The target is a HicA family addiction module toxin from an unclassified Nitrospira.

Target sequence: MKYRDFLKVLTANGFVEIRQESRHHQFEGYVDGKRRMVTAAYSQPGEDIKPRNLASMIRQSGLPKKLFD

Starting nanobody, numbered sequentially along the chain: EVQLVESGGGVVQPGGSLRLSCAASGFTVSINGMFWYRQAAGIERELIASILNTGTTGYVDSVKGRFTISRDNSENTMYLQMNSLRAEDTGLYYCAAAVLLPSENRGKSYWGQGTLVTVSS

Predicted complex (target, then binder):
């Protein structure tokens, strides 16, 4: 999965980019009444996400894993 | 060009009401996520209300039951109805949008300039 595809799912599910410092992009949303923060580290949105980083970002989001299939 | 313009801020007494507006251009409010944030002096900006393309709304506990987010698709505008205002609600209120841009094959976040709400006795 590429970062741009992951970020489209975040955008569609109520996440807003609130900060960017260098390659670190911070997104905020509310899922089931809880505040969630996702940090995505990329330089180009076309980069592939390593499986461990994808799993971590999905956990941070609190969104169902199936939304990222 | 995507643009968000807030209006409706002002000075109000505790217990009073205000309605904020966020007029959107360059995208359609009904098919994107829309959000209200607020920032009090010396505090990090906080999300307070959201409305998704599905119509699903969300609120932080401190505003539940007092604030209502809504949208008017015919006016391409989002609203925040604020009732039972408290001194703690004083701050700069921003609207934000999470917009899917098919031509750029990405999602992008946009922010308004903010409208000031002051609740003082």
């Amino acid at each position: 999965m590429k970062y741009r595809d992951f970020l489209k799912v975040l955008t569609a599910n109520g996440f807003v980019e609130i900060r960017q410092e260098s390659r670190h992009h911070q997104f905020e949303g509310y899922v089931d009444g809880k505040r969630r923060m996702v940090t995505a580290a990329y330089s180009q949105p076309g980069e592939d996400i390593k499986p461990r980083n994808l799993a971590s970002m999905i956990r941070q989001s609190g969104l169902p894993k199936k939304l990222f299939d | 060009e995507v643009q968000l313009v807030e209006s409706g801020g002002g000075v109000v007494q505790p217990g009073g009401s205000l309605r904020l507006s966020c007029a959107a251009s360059g995208f359609t409010v009904s098919i994107n996520g829309m959000f209200w944030y607020r920032q009090a002096a010396g505090i990090e900006r906080e999300l307070i209300a959201s409305i998704l393309n599905t119509g699903t709304t969300g609120y932080v506990d401190s505003v539940k039951g007092r604030f209502t987010i809504s949208r008017d698709n015919s006016e391409n505008t989002m609203y925040l109805q604020m009732n039972s205002l408290r001194a703690e609600d004083t701050g700069l209120y921003y609207c934000a949008a999470a917009v899917l841009l098919p031509s750029e094959n990405r999602g992008k976040s946009y922010w308004g300039q903010g409208t000031l709400v002051t609740v003082s006795s």

All structures and outcomes here are computed predictions, untested by experiment.

Trial 1 makes two edits to the starting design, L52F in CDR2 and G107I in CDR3. The binder's Leu52 only grazes target Asn13 and Gly14, and its Gly107 only grazes Lys8 and Thr11 on a target helix. The predicted verdict on the pair is a loss. The variant has no reliable pose to examine, and the blame cannot be divided between the edits. The starting design remains the parent, the design on which the next edits are made.

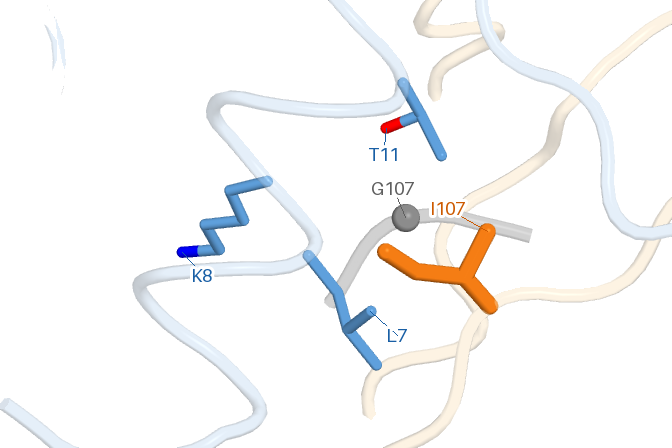
G107I beside target Leu7, Lys8 and Thr11, with the old side chain in gray, the new one in orange and the target's residues in blue. These views use one predicted model apiece and draw its polar contacts as dashes; the description keeps to bonds found in a majority of the models.

Trial 2 makes G107V alone, replacing the glycine that brushes target Lys8 and Thr11. Once this edit is made, the binder is expected to grip the target more loosely than the parent does. No dependable pose emerges. Valine branches close to the backbone and may not suit the shape the loop takes here.

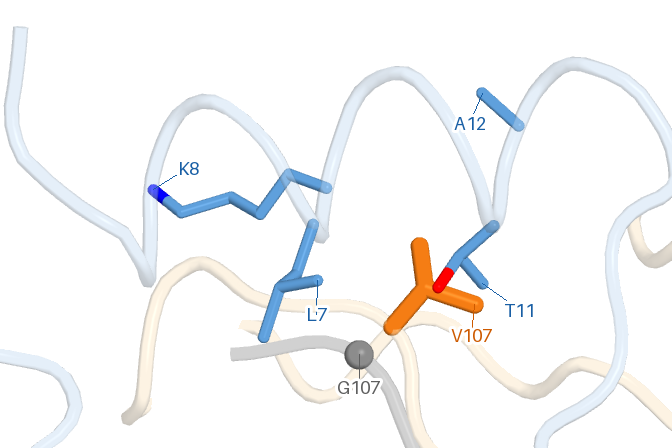
G107V laid onto the parent's pose, with target Leu7, Lys8, Thr11 and Ala12.

Trial 3 pairs G107P, at that same glycine, with S109A. The binder's Ser109, also in CDR3, lies against Val16 and Glu17 on a target strand and hydrogen-bonds to the Glu17 backbone. Assuming the binder acquires both edits, the complex is predicted to be less stable. Its arrangement is uncertain. Alanine lacks serine's hydroxyl and proline restricts the backbone, so either could be responsible on this evidence.

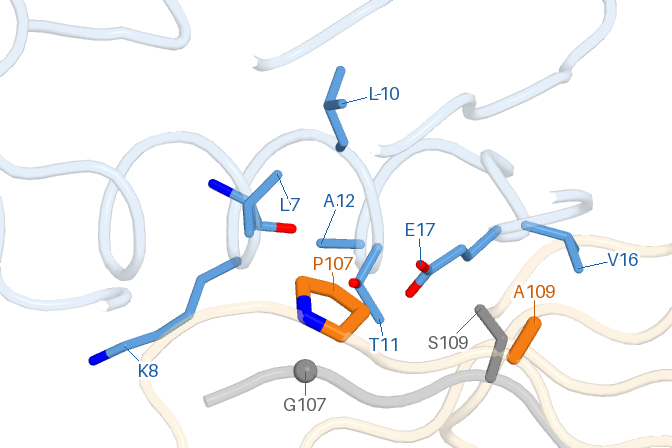
S109A and G107P laid onto the parent's pose, with target residues including Lys8, Thr11, Val16 and Glu17.

Trial 4 combines G107P with G58V. The binder's Gly107 is at the edge of contact with target Lys8 and Thr11, while Gly58 in CDR2 has no consistent partner. Modified through these edits, the binder rises sharply in predicted affinity, and this variant becomes the parent.

Val58 now rests on target Tyr30, and Pro107 on target Leu7, Lys8 and Thr11. The binder's Phe35 reaches target Phe15, and its Arg106 gains a salt bridge to target Glu17 and contact with Pro45. Some packing is lost, including that of binder Leu47 on target Tyr30. Both edits replace a flexible glycine with a compact nonpolar residue, which plausibly buries more surface and steadies the loops. Neither can take the credit alone, although the result casts suspicion on S109A in trial 3.

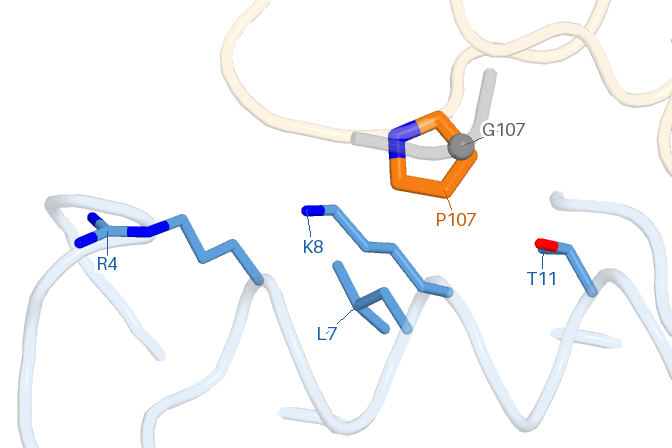
G107P with target Arg4, Leu7, Lys8 and Thr11.

Trial 5 makes S109Y. In the new parent, Ser109 still touches target Glu17 and hydrogen-bonds to its backbone. For the binder carrying this edit, the modelled association is strongly disfavored relative to the parent. There is no trustworthy pose, but a likely explanation is that a site so near the target's backbone has room for a short hydroxyl side chain and none for an aromatic ring.

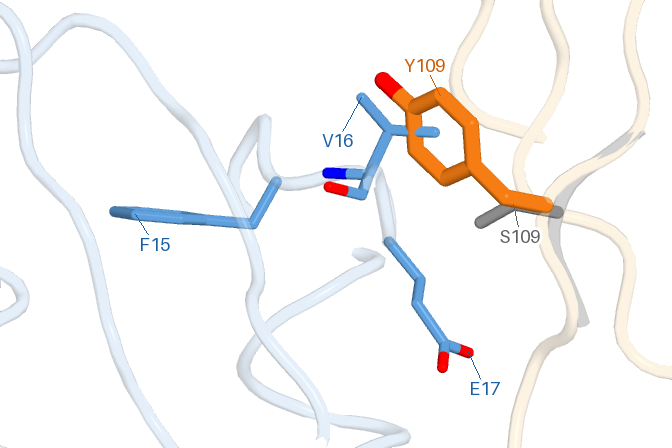
S109Y laid onto the parent's pose, with target Phe15, Val16 and Glu17.

Trial 6 makes L52Q, where the parent's leucine leans on target Asn13. With this edit, the predicted hold on the target tightens, and Gln52 is carried forward. Glutamine keeps the contact with Asn13 and extends it to target Gly14. Its longer, more flexible side chain may follow the surface better where the helix gives way to a loop.

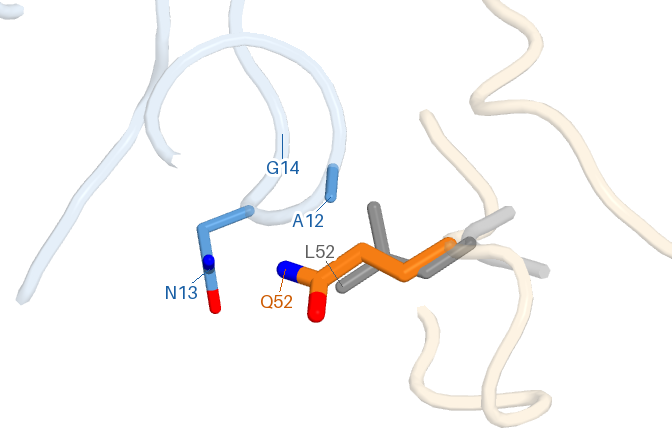
L52Q with target Ala12, Asn13 and Gly14.

Trial 7 makes G33S in CDR1, at a glycine with no lasting target contact. The computed verdict is a gain, and Ser33 joins the parent. The serine hydrogen-bonds to the backbone of target Thr11 and Ala12, and the binder's Asn53 also comes to rest on Ala12. Carbonyl groups at the end of a helix often lack partners within it, so a small hydrogen-bond donor probably suits this spot.

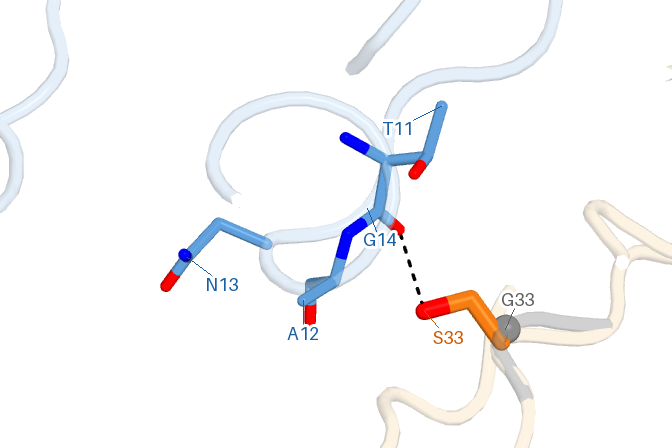
G33S with target Thr11, Ala12, Asn13 and Gly14.

Trial 8 makes A97F at the base of CDR3, where the alanine scarcely reaches target Val16. Once this edit is made, the binder is predicted to grip far more loosely than the parent. The ring finds no stable partner on the target. Although binder Asn32 and Trp111 gain contacts, Ser33 and Asn53 both lose theirs with target Ala12. The added bulk may displace neighboring parts of the binder itself.

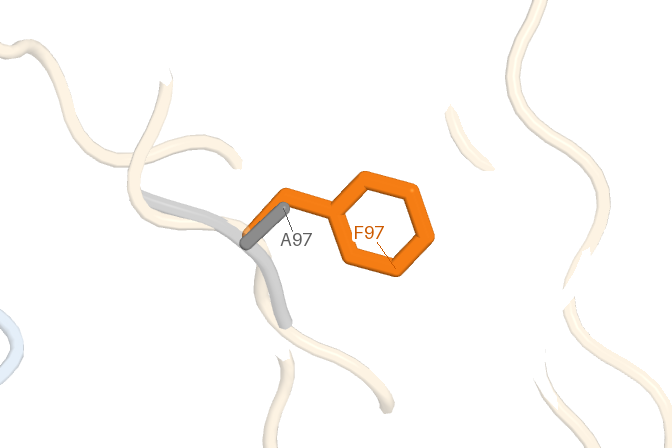
A97F, with no target residue near enough to be drawn.

Trial 9 makes Y59H in CDR2, replacing a tyrosine that skims target Tyr30. For the binder carrying this edit, the predicted association is on par with the parent, which is kept. Histidine makes the same marginal contact, suggesting that neither ring contributes much to the interface.

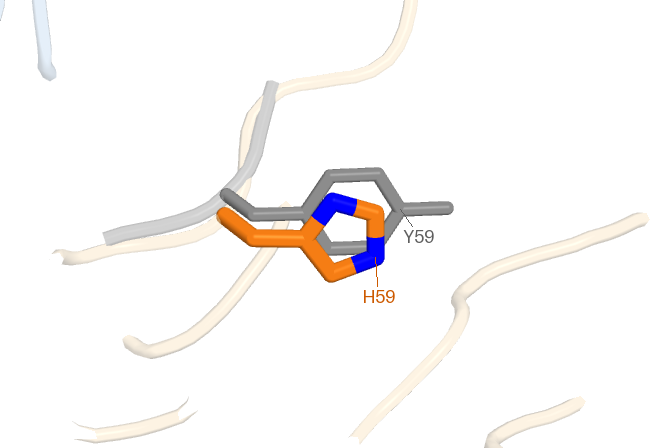
Y59H, with no target residue within drawing distance.

Trial 10 makes L100V in CDR3, where the leucine lies against target Lys8. With this edit, the modelled hold is essentially unchanged, and the parent keeps Leu100. Valine still meets Lys8, though the binder's Arg106 loses its contact with target Leu7 and its hydrogen bond to target Tyr42. A shorter aliphatic side chain appears sufficient beside the lysine.

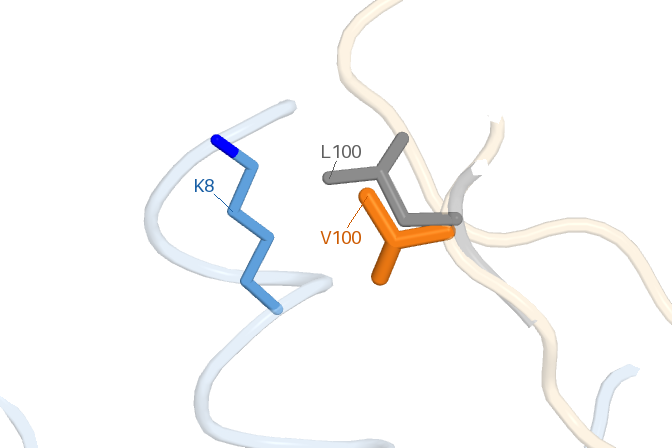
L100V with target Lys8.

Trial 11 makes Q52W, replacing the glutamine that covers target Asn13 and Gly14. When the binder is modified in this way, its predicted affinity holds about steady, so Gln52 stays. Tryptophan covers the same residues. That such different side chains fare alike suggests a roomy site, where covering the surface matters more than having an amide.

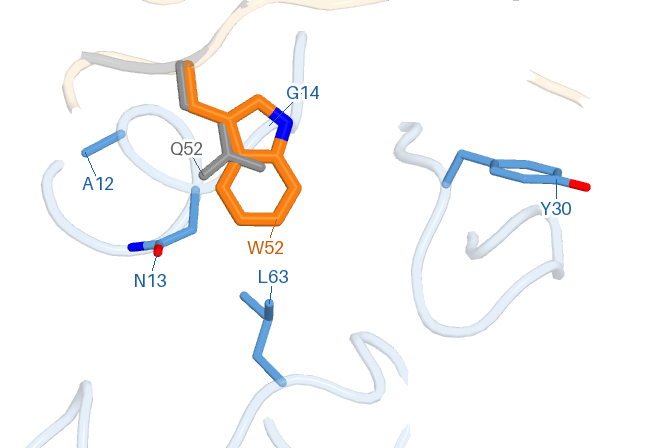
Q52W with target Ala12, Asn13, Gly14, Tyr30 and Leu63.

Trial 12 makes S33Y, at the serine bonded to the backbone of target Thr11 and Ala12. With this edit, the predicted hold loosens greatly. Tyrosine lies across target Ala12, Asn13 and Gly14 without making those hydrogen bonds. Farther away, the binder's framework residues Glu46 and Leu47 lose a salt bridge and a backbone hydrogen bond, respectively, to target Arg35, and Leu47 moves from target Gly29 to Tyr30. The ring seems to shift the whole binder, at a cost its new contacts do not repay.

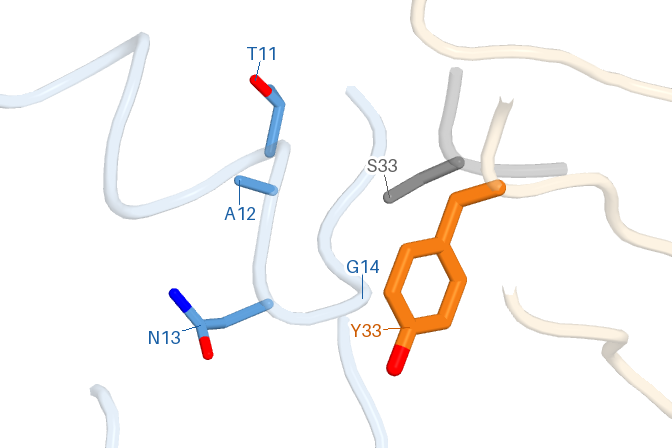
S33Y with target Thr11, Ala12, Asn13 and Gly14.

Trial 13 makes P107Y, where the proline sits against target Leu7, Lys8 and Thr11. The predicted verdict is a large loss. Tyrosine retains Lys8 and Thr11 but misses Leu7. The binder's Ser33 loses its bond to target Ala12, and the salt bridge from binder Glu46 to target Arg35 gives way to one from binder Glu44 to target Arg19. Proline's compact ring and constrained backbone probably seat the loop on the helix in a way tyrosine cannot.

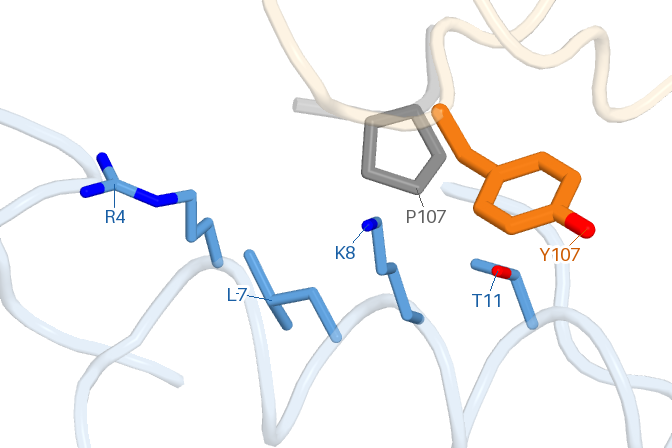
P107Y with target Arg4, Leu7, Lys8 and Thr11.

Trial 14 makes S33N, again replacing the serine that hydrogen-bonds to the backbone of target Thr11 and Ala12. Once this edit is made, the binder is expected to grip much more loosely than the parent. Asparagine bonds to both of the same residues, so the local contacts do not explain the result. As with tyrosine, however, the framework loses its links to target Gly29 and Arg35. Even a modestly larger side chain may fit here only by moving the binder.

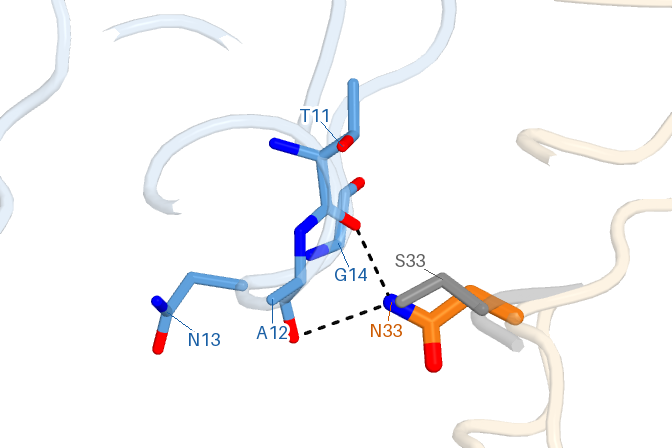
S33N with target Thr11, Ala12, Asn13 and Gly14.

Trial 15 combines F35T in CDR1 with N105M in CDR3. The binder's Phe35 spans target Gly14, Phe15 and Val16, and its Asn105 touches target Pro45. Assuming the binder acquires both edits, the modelled complex is less stable. Met105 keeps the Pro45 contact, whereas Thr35 reaches only Val16. Some contacts form elsewhere, but binder Ser33 loses its bond to target Ala12. The missing aromatic surface is a plausible cause, though the edits are not separated.

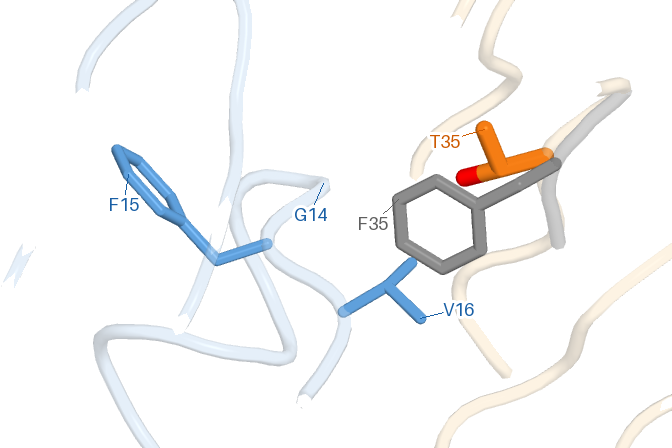
F35T with target Gly14, Phe15 and Val16.

Trial 16 combines N105Y with P107F. In the parent, Asn105 meets target Pro45, and Pro107 meets target Leu7, Lys8 and Thr11. Modified through this pair, the binder falls steeply in predicted affinity. It cannot be placed on the target with confidence. Phenylalanine may share tyrosine's difficulty at position 107, but a cost from N105Y cannot be excluded.

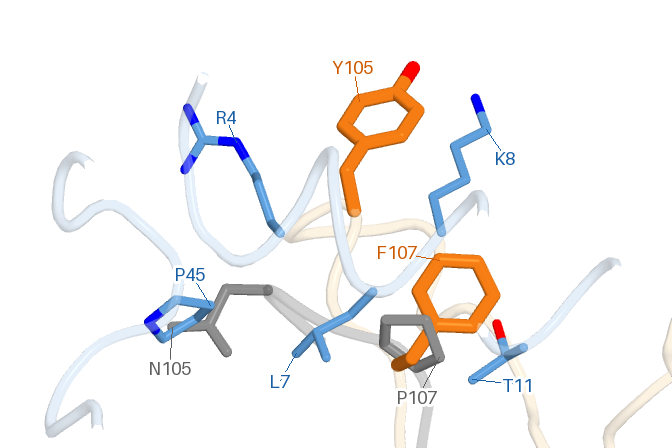
P107F and N105Y with target Arg4, Leu7, Lys8, Thr11 and Pro45.

Trial 17 makes A98S in CDR3, where the alanine rests on target Thr11. For the binder carrying this edit, the computed association is about level with the parent, and Ala98 is retained. Serine keeps that contact and adds a hydrogen bond to the backbone of target Phe15. A hydroxyl must give up water to enter an interface, and the new bond may do no more than cover that cost.

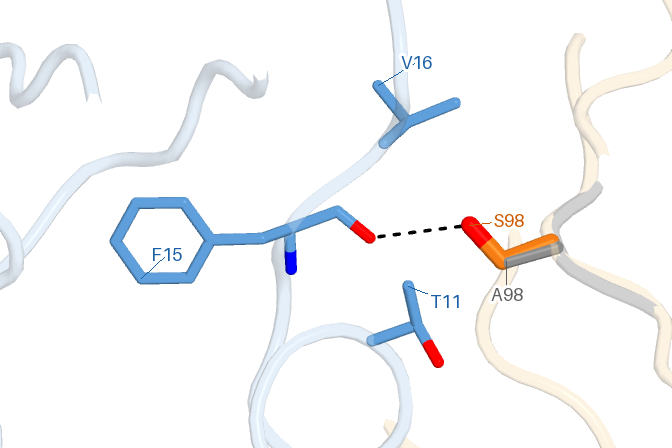
A98S with target Thr11, Phe15 and Val16.

Trial 18 makes F35H alone, changing the ring that lies over target Gly14, Phe15 and Val16. With this edit, the predicted hold becomes far looser. Histidine touches Gly14 and Val16 but no longer Phe15. The binder's Gln52, Asn53 and Glu46 also lose contacts with target Gly14, Ala12 and Arg35, respectively. This patch apparently prefers phenylalanine's larger, nonpolar ring, which agrees with the suspicion about threonine in trial 15.

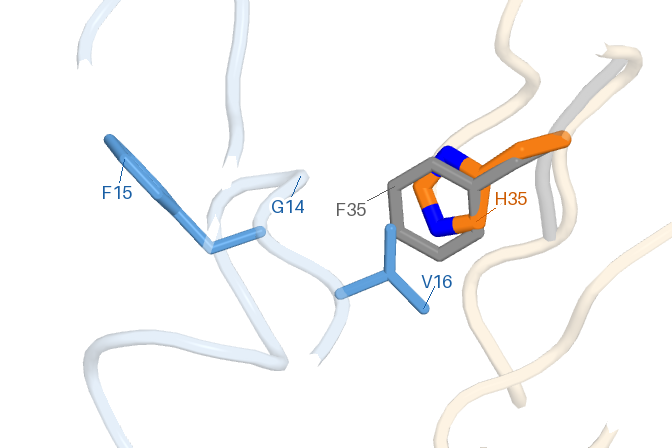
F35H with target Gly14, Phe15 and Val16.

Trial 19 combines P107D with S109D. The binder's Pro107 lies on target Leu7, Lys8 and Thr11, and its Ser109 touches target Glu17 and bonds to that residue's backbone. Assuming the binder acquires both aspartates, the complex is predicted to be much less stable. No reliable pose is available, so the reasons are conjecture. Asp109 could be repelled by Glu17, while Asp107 gives up proline's nonpolar ring, whatever attraction Lys8 might offer.

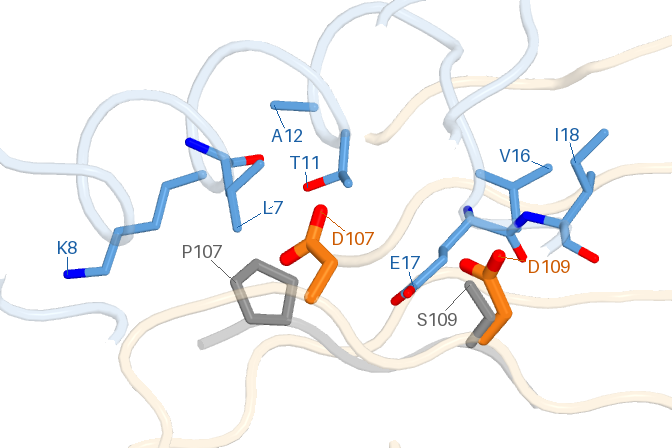
P107D and S109D laid onto the parent's pose, with target residues including Leu7, Lys8, Thr11 and Glu17.

The best design overall is the parent established in trial 7, carrying G33S, L52Q, G58V and G107P. It is predicted to bind far better than the starting design, and its interface is modelled with confidence.

Final sequence: EVQLVESGGGVVQPGGSLRLSCAASGFTVSINSMFWYRQAAGIERELIASIQNTGTTVYVDSVKGRFTISRDNSENTMYLQMNSLRAEDTGLYYCAAAVLLPSENRPKSYWGQGTLVTVSS

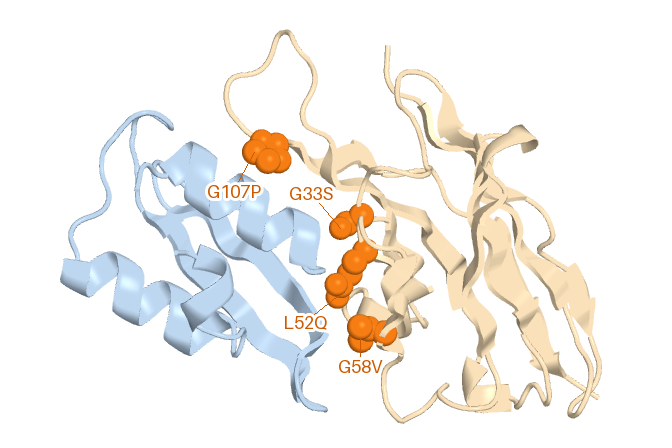
The whole final complex, with the target in pale blue, the binder in pale orange and the side chains that differ from the start as orange spheres.

Against this target, the predictions favor a binder that follows the helix from Leu7 to Asn13, the short loop after it and the adjoining strands. On the helix, they favor a compact proline at binder position 107, with a small residue at 98 and leucine or valine at 100. At the helix end, they favor serine at 33 for its hydrogen bonds to the target's backbone, and glutamine or tryptophan at 52. Phenylalanine is preferred at 35, over target Gly14 to Val16, and serine at 109, beside the backbone of target Glu17.

The favored design also puts valine at 58 against target Tyr30, although its benefit is seen only together with Pro107. In that pose, binder Arg106 pairs with target Glu17 and Tyr42, binder Tyr37 and Trp111 cover target Ile18, and binder Glu46 and Leu47 hold target Arg35. These supporting residues are not themselves varied.

The predictions disfavor side chains larger than serine at 33, smaller polar ones at 35, aromatic bulk at 97, 107 or 109, valine at 107, and aspartates at 107 and 109 together. They favor a local fit that leaves the rest of the interface in place, since a new contact or hydrogen bond does not by itself improve predicted binding.